# Side-chain replacements in a minibinder for 3-dehydroquinate dehydratase

The target was a bacterial 3-dehydroquinate dehydratase.

Target sequence: MRILVLHGPNLNLLGRREPELYGLVDLATIDAMLQRAGQRLGIAVDCVQSNHEGQLIDAIQSAIGRCDGIVINPGGLSHSSVSLRDALAAGPPALEVHLSNIHAREPFRQRSLTAGACLGGVYGLGAAGYVLALEGLVARLRDAGKA

Starting binder: SAYEEIFKLIGEILYGNLSFEEMIERTEKILAILEKMGDDELLQHQVRLARKIIKVLKKNPGNKRNREIVLEEMLFLKLMVKLVEEEQKAKQ

All structures and binding effects were predicted from computer models of the interface, not measured.

## Design 1: H45->W and L49->M

H45->W and L49->M, both in binder helix 3, were predicted to weaken binding. H45 had hydrogen-bonded to target T29 and packed against A28, T29 and A32, whereas tryptophan kept only the T29 packing. Methionine lost the leucine's hydrophobic contact with target L24 and V25. Either loss could have mattered, and the starting binder was kept.

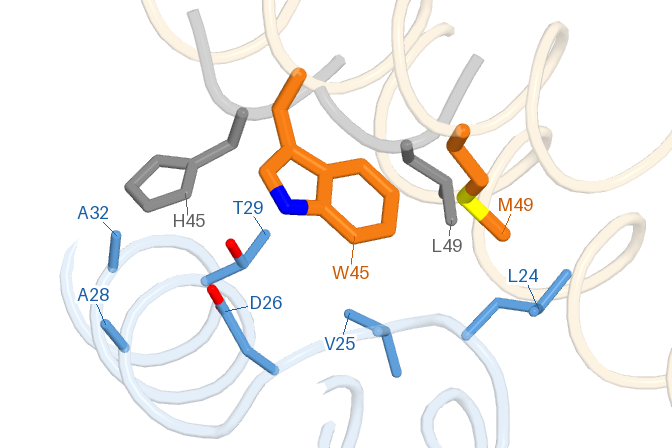
H45->W and L49->M near target L24, V25, T29 and A32, with old side chains gray, new ones orange and target residues blue. Dashes in these pictures mark polar contacts in a single prediction; the text counts only contacts that most of the models share.

## Design 2: R65->E and L79->A

This helix 4 pair, R65->E with L79->A, was predicted to be strongly deleterious. The complex could not be modelled reliably, so any explanation is tentative. R65 had hydrogen-bonded to the backbone of target E20, and glutamate would put a like charge near that residue. Alanine would remove most of the side chain that had rested against target A128.

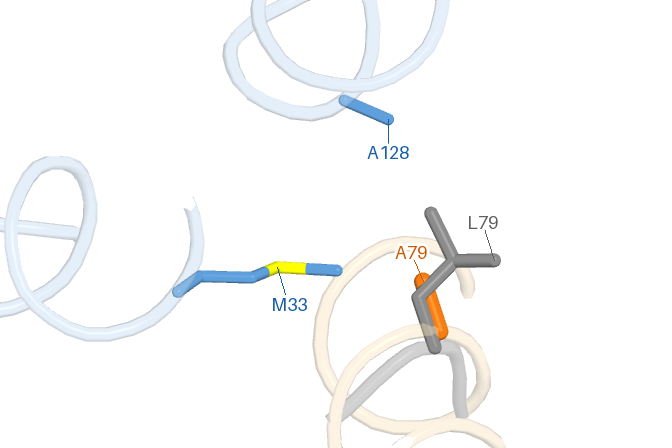
L79->A with target M33 and A128.

## Design 3: E72->K, L79->I and E86->F

Weaker binding was predicted for E72->K, L79->I and E86->F together. Lysine lost the hydrogen bond from binder E72 to the target G126 backbone, and phenylalanine lay against target R40 where glutamate had formed a salt bridge. I79 reached target M33 and V131 as well as A128, but the polar losses may have outweighed that packing.

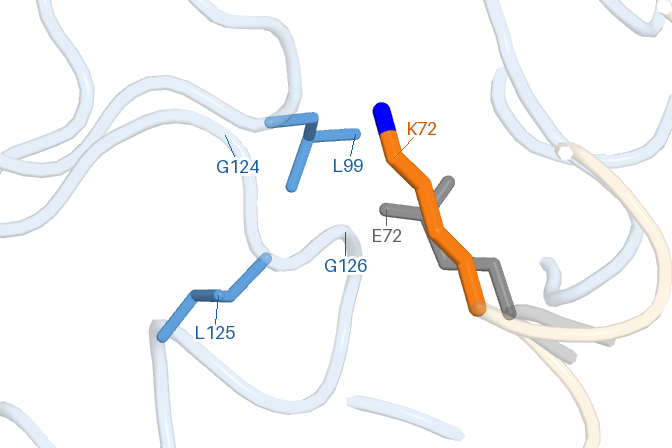
E72->K beside target L99, G124, L125 and G126.

## Design 4: I53->Y

The single replacement I53->Y, in helix 3, was predicted to strengthen binding greatly. Isoleucine had touched only target L24. Tyrosine also packed against G15 and P19 and hydrogen-bonded to the backbone of target G15, R16 and R17. A ring tipped with a hydroxyl probably suited this loop because it could cover nonpolar surface while reaching exposed backbone.

Nearby, binder H45 switched its hydrogen bond from target T29 to D26, and binder Q46 gained one to the target L24 backbone. This became the best design so far, and Y53 was carried forward.

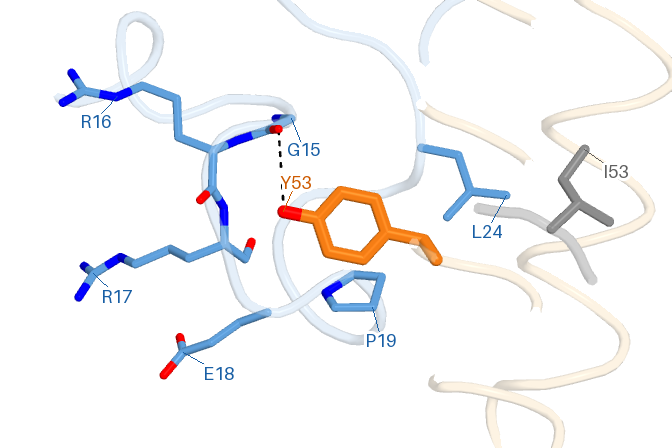
I53->Y beside target G15 through P19 and L24, with the old binder overlaid on the new pose.

## Design 5: L57->A, R65->Y and I69->V

Against the best design so far, L57->A, R65->Y and I69->V were predicted to be deleterious. Alanine lost a faint contact with target P19, and Y65 traded the hydrogen bond to the target E20 backbone for packing on L21. The shorter V69 only grazed a loop where isoleucine had packed against target E20 and L24. Binder Y53 also lost its bond to target G15, suggesting a looser fit overall.

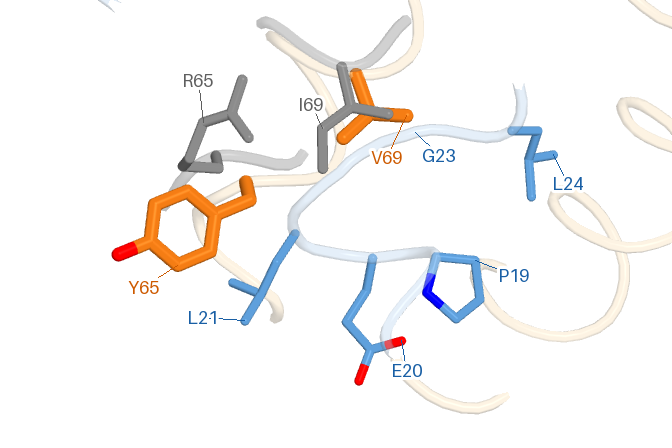
I69->V and R65->Y near target P19, E20, L21, G23 and L24.

## Design 6: L83->Q

L83->Q, in helix 4, was predicted to be neutral. Glutamine kept the leucine's packing against target M33, R36 and R40, lost A37, and hydrogen-bonded to R40 and the R36 backbone. At this partly polar site, the new bonds may have offset the reduced hydrophobic contact. Leucine was retained.

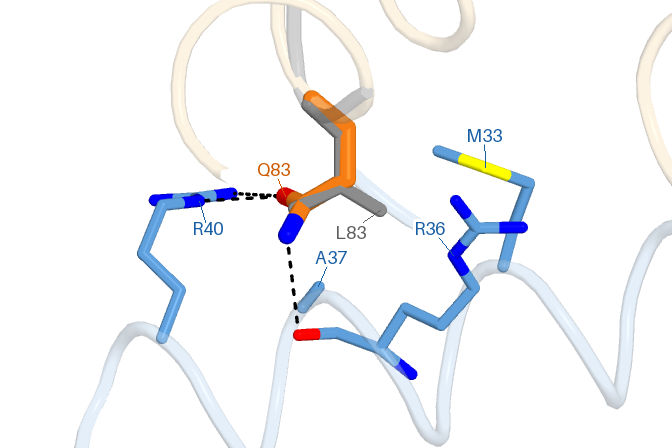
L83->Q among target M33, R36, A37 and R40.

## Design 7: H45->N, E73->V and E87->W

A large drop in binding was predicted for H45->N, E73->V and E87->W. Asparagine lost the histidine's hydrogen bond to target D26. Tryptophan gave up the salt bridge to target R36 and merely brushed Q39. Valine still touched target L24, as E73 had, so the lost polar contacts were the more visible explanation.

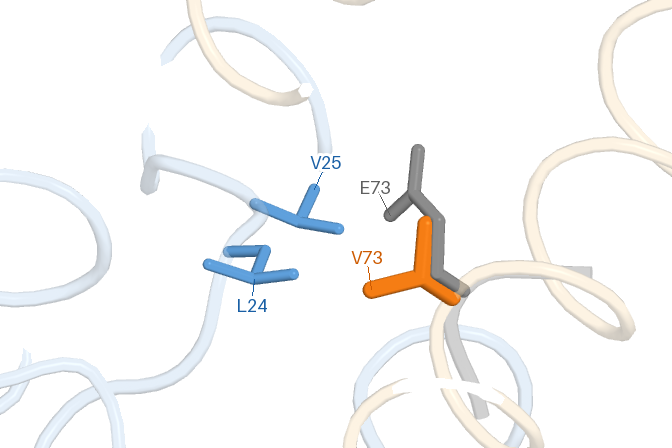
E73->V beside target L24 and V25.

## Design 8: L42->S and Y53->Q

Combining L42->S and Y53->Q was predicted to weaken binding. L42, in helix 3, had packed against target T29, A32, M33 and R36, a surface the small serine hardly reached. Glutamine preserved part of the tyrosine's role, touching target P19 and L24 and bonding to the G15 backbone, but lost the bonds to R16 and R17.

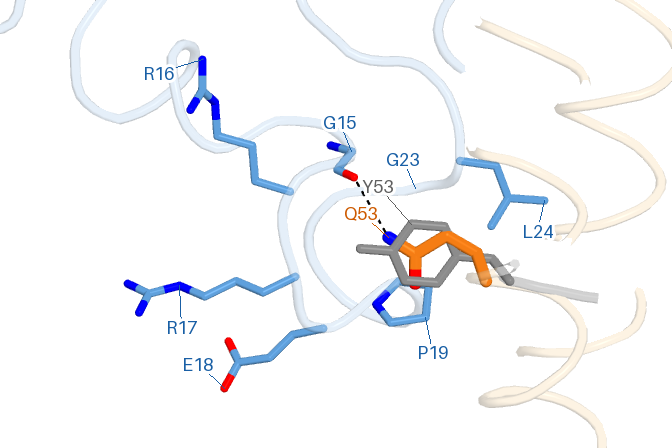
Y53->Q near target G15 through P19, G23 and L24.

## Design 9: N63->R, M80->Q and E86->M

The set N63->R, M80->Q and E86->M was predicted to be highly deleterious. R63, in a binder loop, gained a salt bridge to target E20, while M86 lost the one to target R40. Glutamine at 80 still touched target M33, but may have placed a polar amide in surroundings better suited to methionine. The contacts alone did not explain so large an effect.

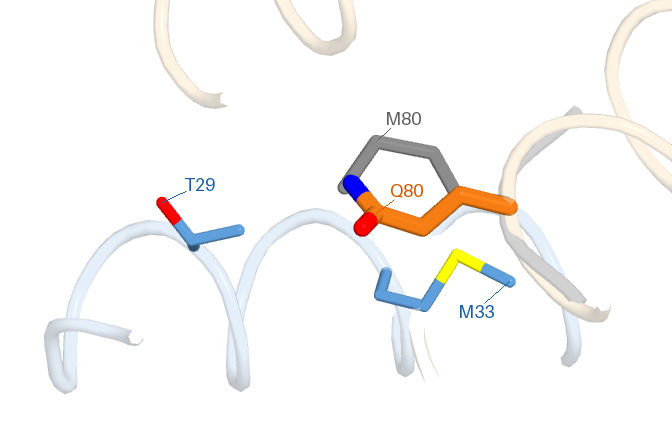
M80->Q with target T29 and M33.

## Design 10: V56->M and L75->A

With V56->M and L75->A, binding was predicted to weaken. Methionine in helix 3 touched target P19 just as valine had, gaining no new partner. In helix 4, alanine kept little of the leucine's contact with target A128, and neighboring binder F76 lost that contact too. Thinner hydrophobic cover over A128 was a plausible cause.

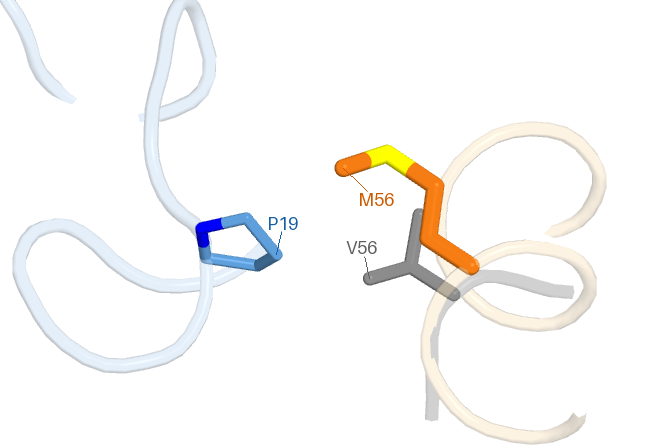
V56->M beside target P19.

## Design 11: L49->F, N63->D and E87->Y

L49->F, N63->D and E87->Y were predicted to weaken binding sharply. Phenylalanine added target G15 and L24 to the leucine's contact with D26, although extra contact need not mean a better fit. Aspartate lost a slight contact with target E20, which it might repel. Tyrosine found no lasting partner in place of the salt bridge to target R36, a bridge also lost in design 7.

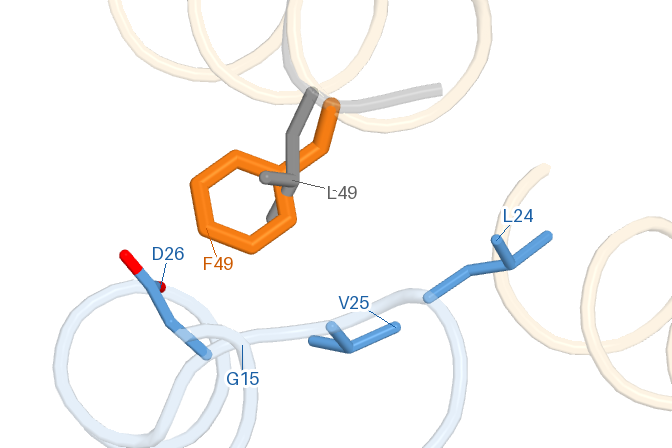
L49->F near target G15, L24, V25 and D26.

## Design 12: K36->G, Q46->A and Y53->I

The prediction for K36->G, Q46->A and Y53->I was deleterious. Restoring isoleucine removed the tyrosine's hydrogen bonds to the target loop and left only a glancing contact with L24. Alanine lost the bond from Q46 to the target L24 backbone. Binder position 36, in helix 2, had no stable target contact either way, though glycine can destabilize a helix.

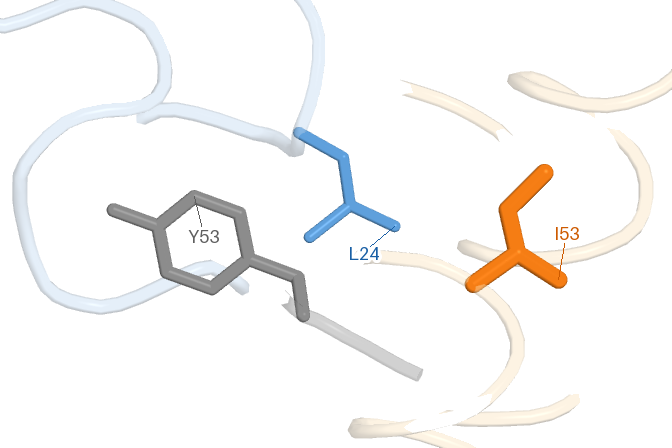
Y53->I beside target L24, with the old binder overlaid on the new pose.

## Design 13: A32->E and Y53->I

Pairing A32->E with Y53->I was predicted to weaken binding greatly. Isoleucine again lost the hydrogen bonds to target G15, R16 and R17, consistent with design 4 in reverse. Binder position 32, in helix 2, stayed clear of the target, so the contacts did not explain why this design suffered more than design 12.

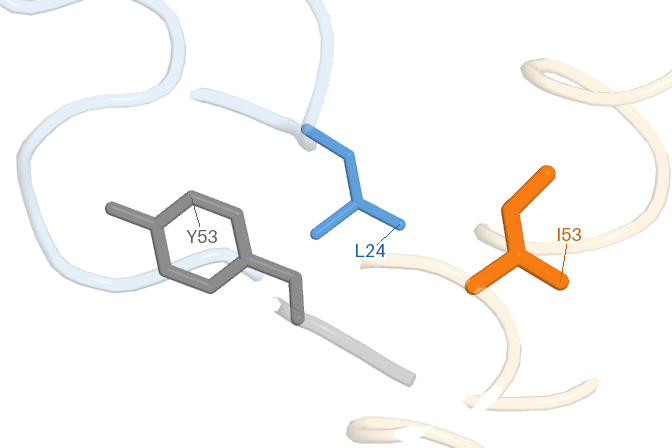
Y53->I next to target L24, with the previous binder superimposed on the new pose.

## Design 14: D40->Y and I69->V

Binding was predicted to be weaker with D40->Y and I69->V. D40, in the loop before helix 3, had formed a salt bridge with target R36, which the uncharged tyrosine scarcely touched. Valine kept the isoleucine's contacts with target E20 and L24 this time. The lost charge pair was the likelier cause, though it was not isolated.

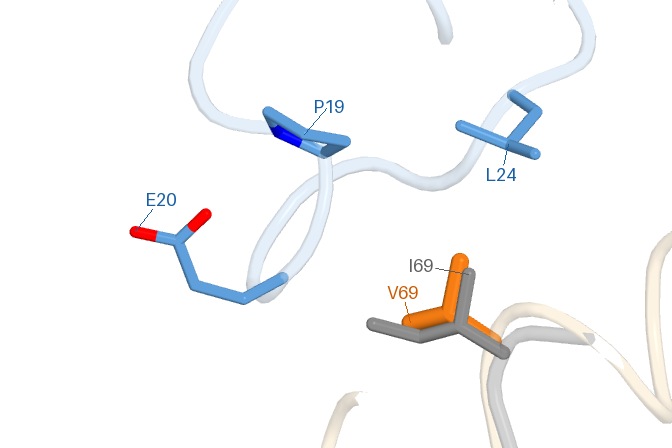
I69->V near target P19, E20 and L24.

## Design 15: Q46->A and E68->Q

Q46->A with E68->Q was predicted to be beneficial. Alanine gave up the hydrogen bond to the target L24 backbone, and binder position 68, in helix 4, made no stable target contact before or after. The binder shifted, with its H45 leaving target D26 to bond to T29 and pack against T29 and A32.

The new seating may have helped, but H45 had also returned to T29 in designs 12 and 13, so that bond alone was no explanation. Both replacements were carried forward in the new best design so far.

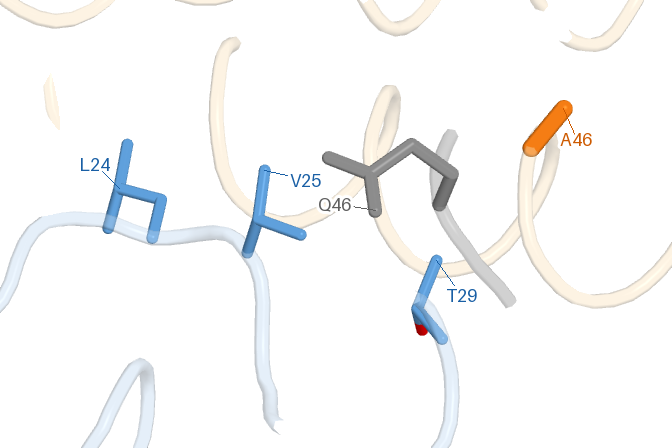
Q46->A near target L24, V25 and T29.

## Design 16: G16->Q, E41->D and H45->R

Together, G16->Q, E41->D and H45->R were predicted to strengthen binding. Arginine kept the histidine's hydrogen bond to target T29 and its packing on T29 and A32, while losing A28. D41, in helix 3, came lightly against target A32 and R36, and binder loop position 16 remained out of contact.

Elsewhere, binder F76 and L79 gained packing on target V131, while the salt bridges from binder K52 to target D26 and binder E86 to target R40 disappeared. The added hydrophobic contact may have helped, but no single replacement could be credited. All three were kept.

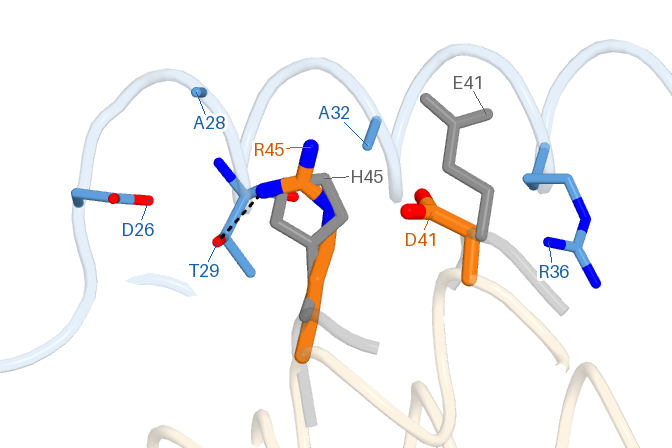
H45->R and E41->D near target D26, A28, T29, A32 and R36.

## What the predictions favor for this target

Design 16 was the best overall and was predicted to bind much more strongly than the start. It carried G16->Q, E41->D, H45->R, Q46->A, I53->Y and E68->Q.

Final binder: SAYEEIFKLIGEILYQNLSFEEMIERTEKILAILEKMGDDDLLQRAVRLARKYIKVLKKNPGNKRNRQIVLEEMLFLKLMVKLVEEEQKAKQ

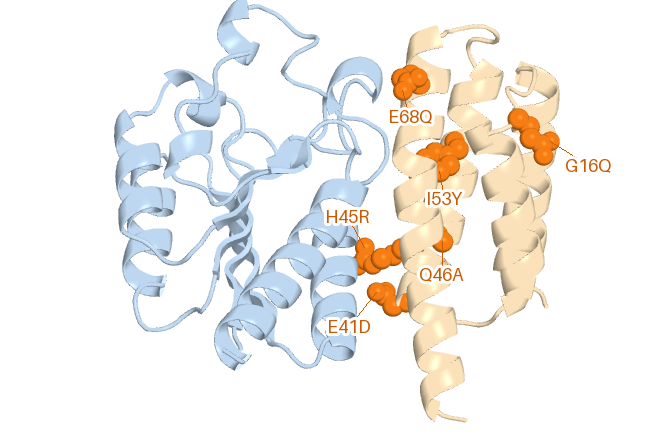
The whole final complex, with the target pale blue, the binder pale orange and side chains that differ from the start as orange spheres.

The predictions favored tyrosine at binder position 53, the only replacement shown to help on its own. Its hydrogen bonds to the target loop were absent from the final, confidently modelled interface, where it packed on L24, so their importance remained uncertain. Binder L49, V56 and I69 supplied further hydrophobic contact around target L24 and V25, while binder K52, R65 and E73 hydrogen-bonded to target backbone.

Sizeable nonpolar side chains at binder 42, 75, 76, 79 and 80 covered the target helices around M33, A128 and V131, with F76 central. Binder 83 accepted leucine or glutamine. Histidine or arginine at binder 45 suited target T29, and acidic residues at binder 40 and 87 paired with target R36.

The predictions argued against aromatic replacements for those acids, smaller side chains at 42, 69, 75 or 79, and glutamine or isoleucine in place of Y53. Most of these warnings came from combined replacements, so they were less certain than the preference for tyrosine over isoleucine at 53.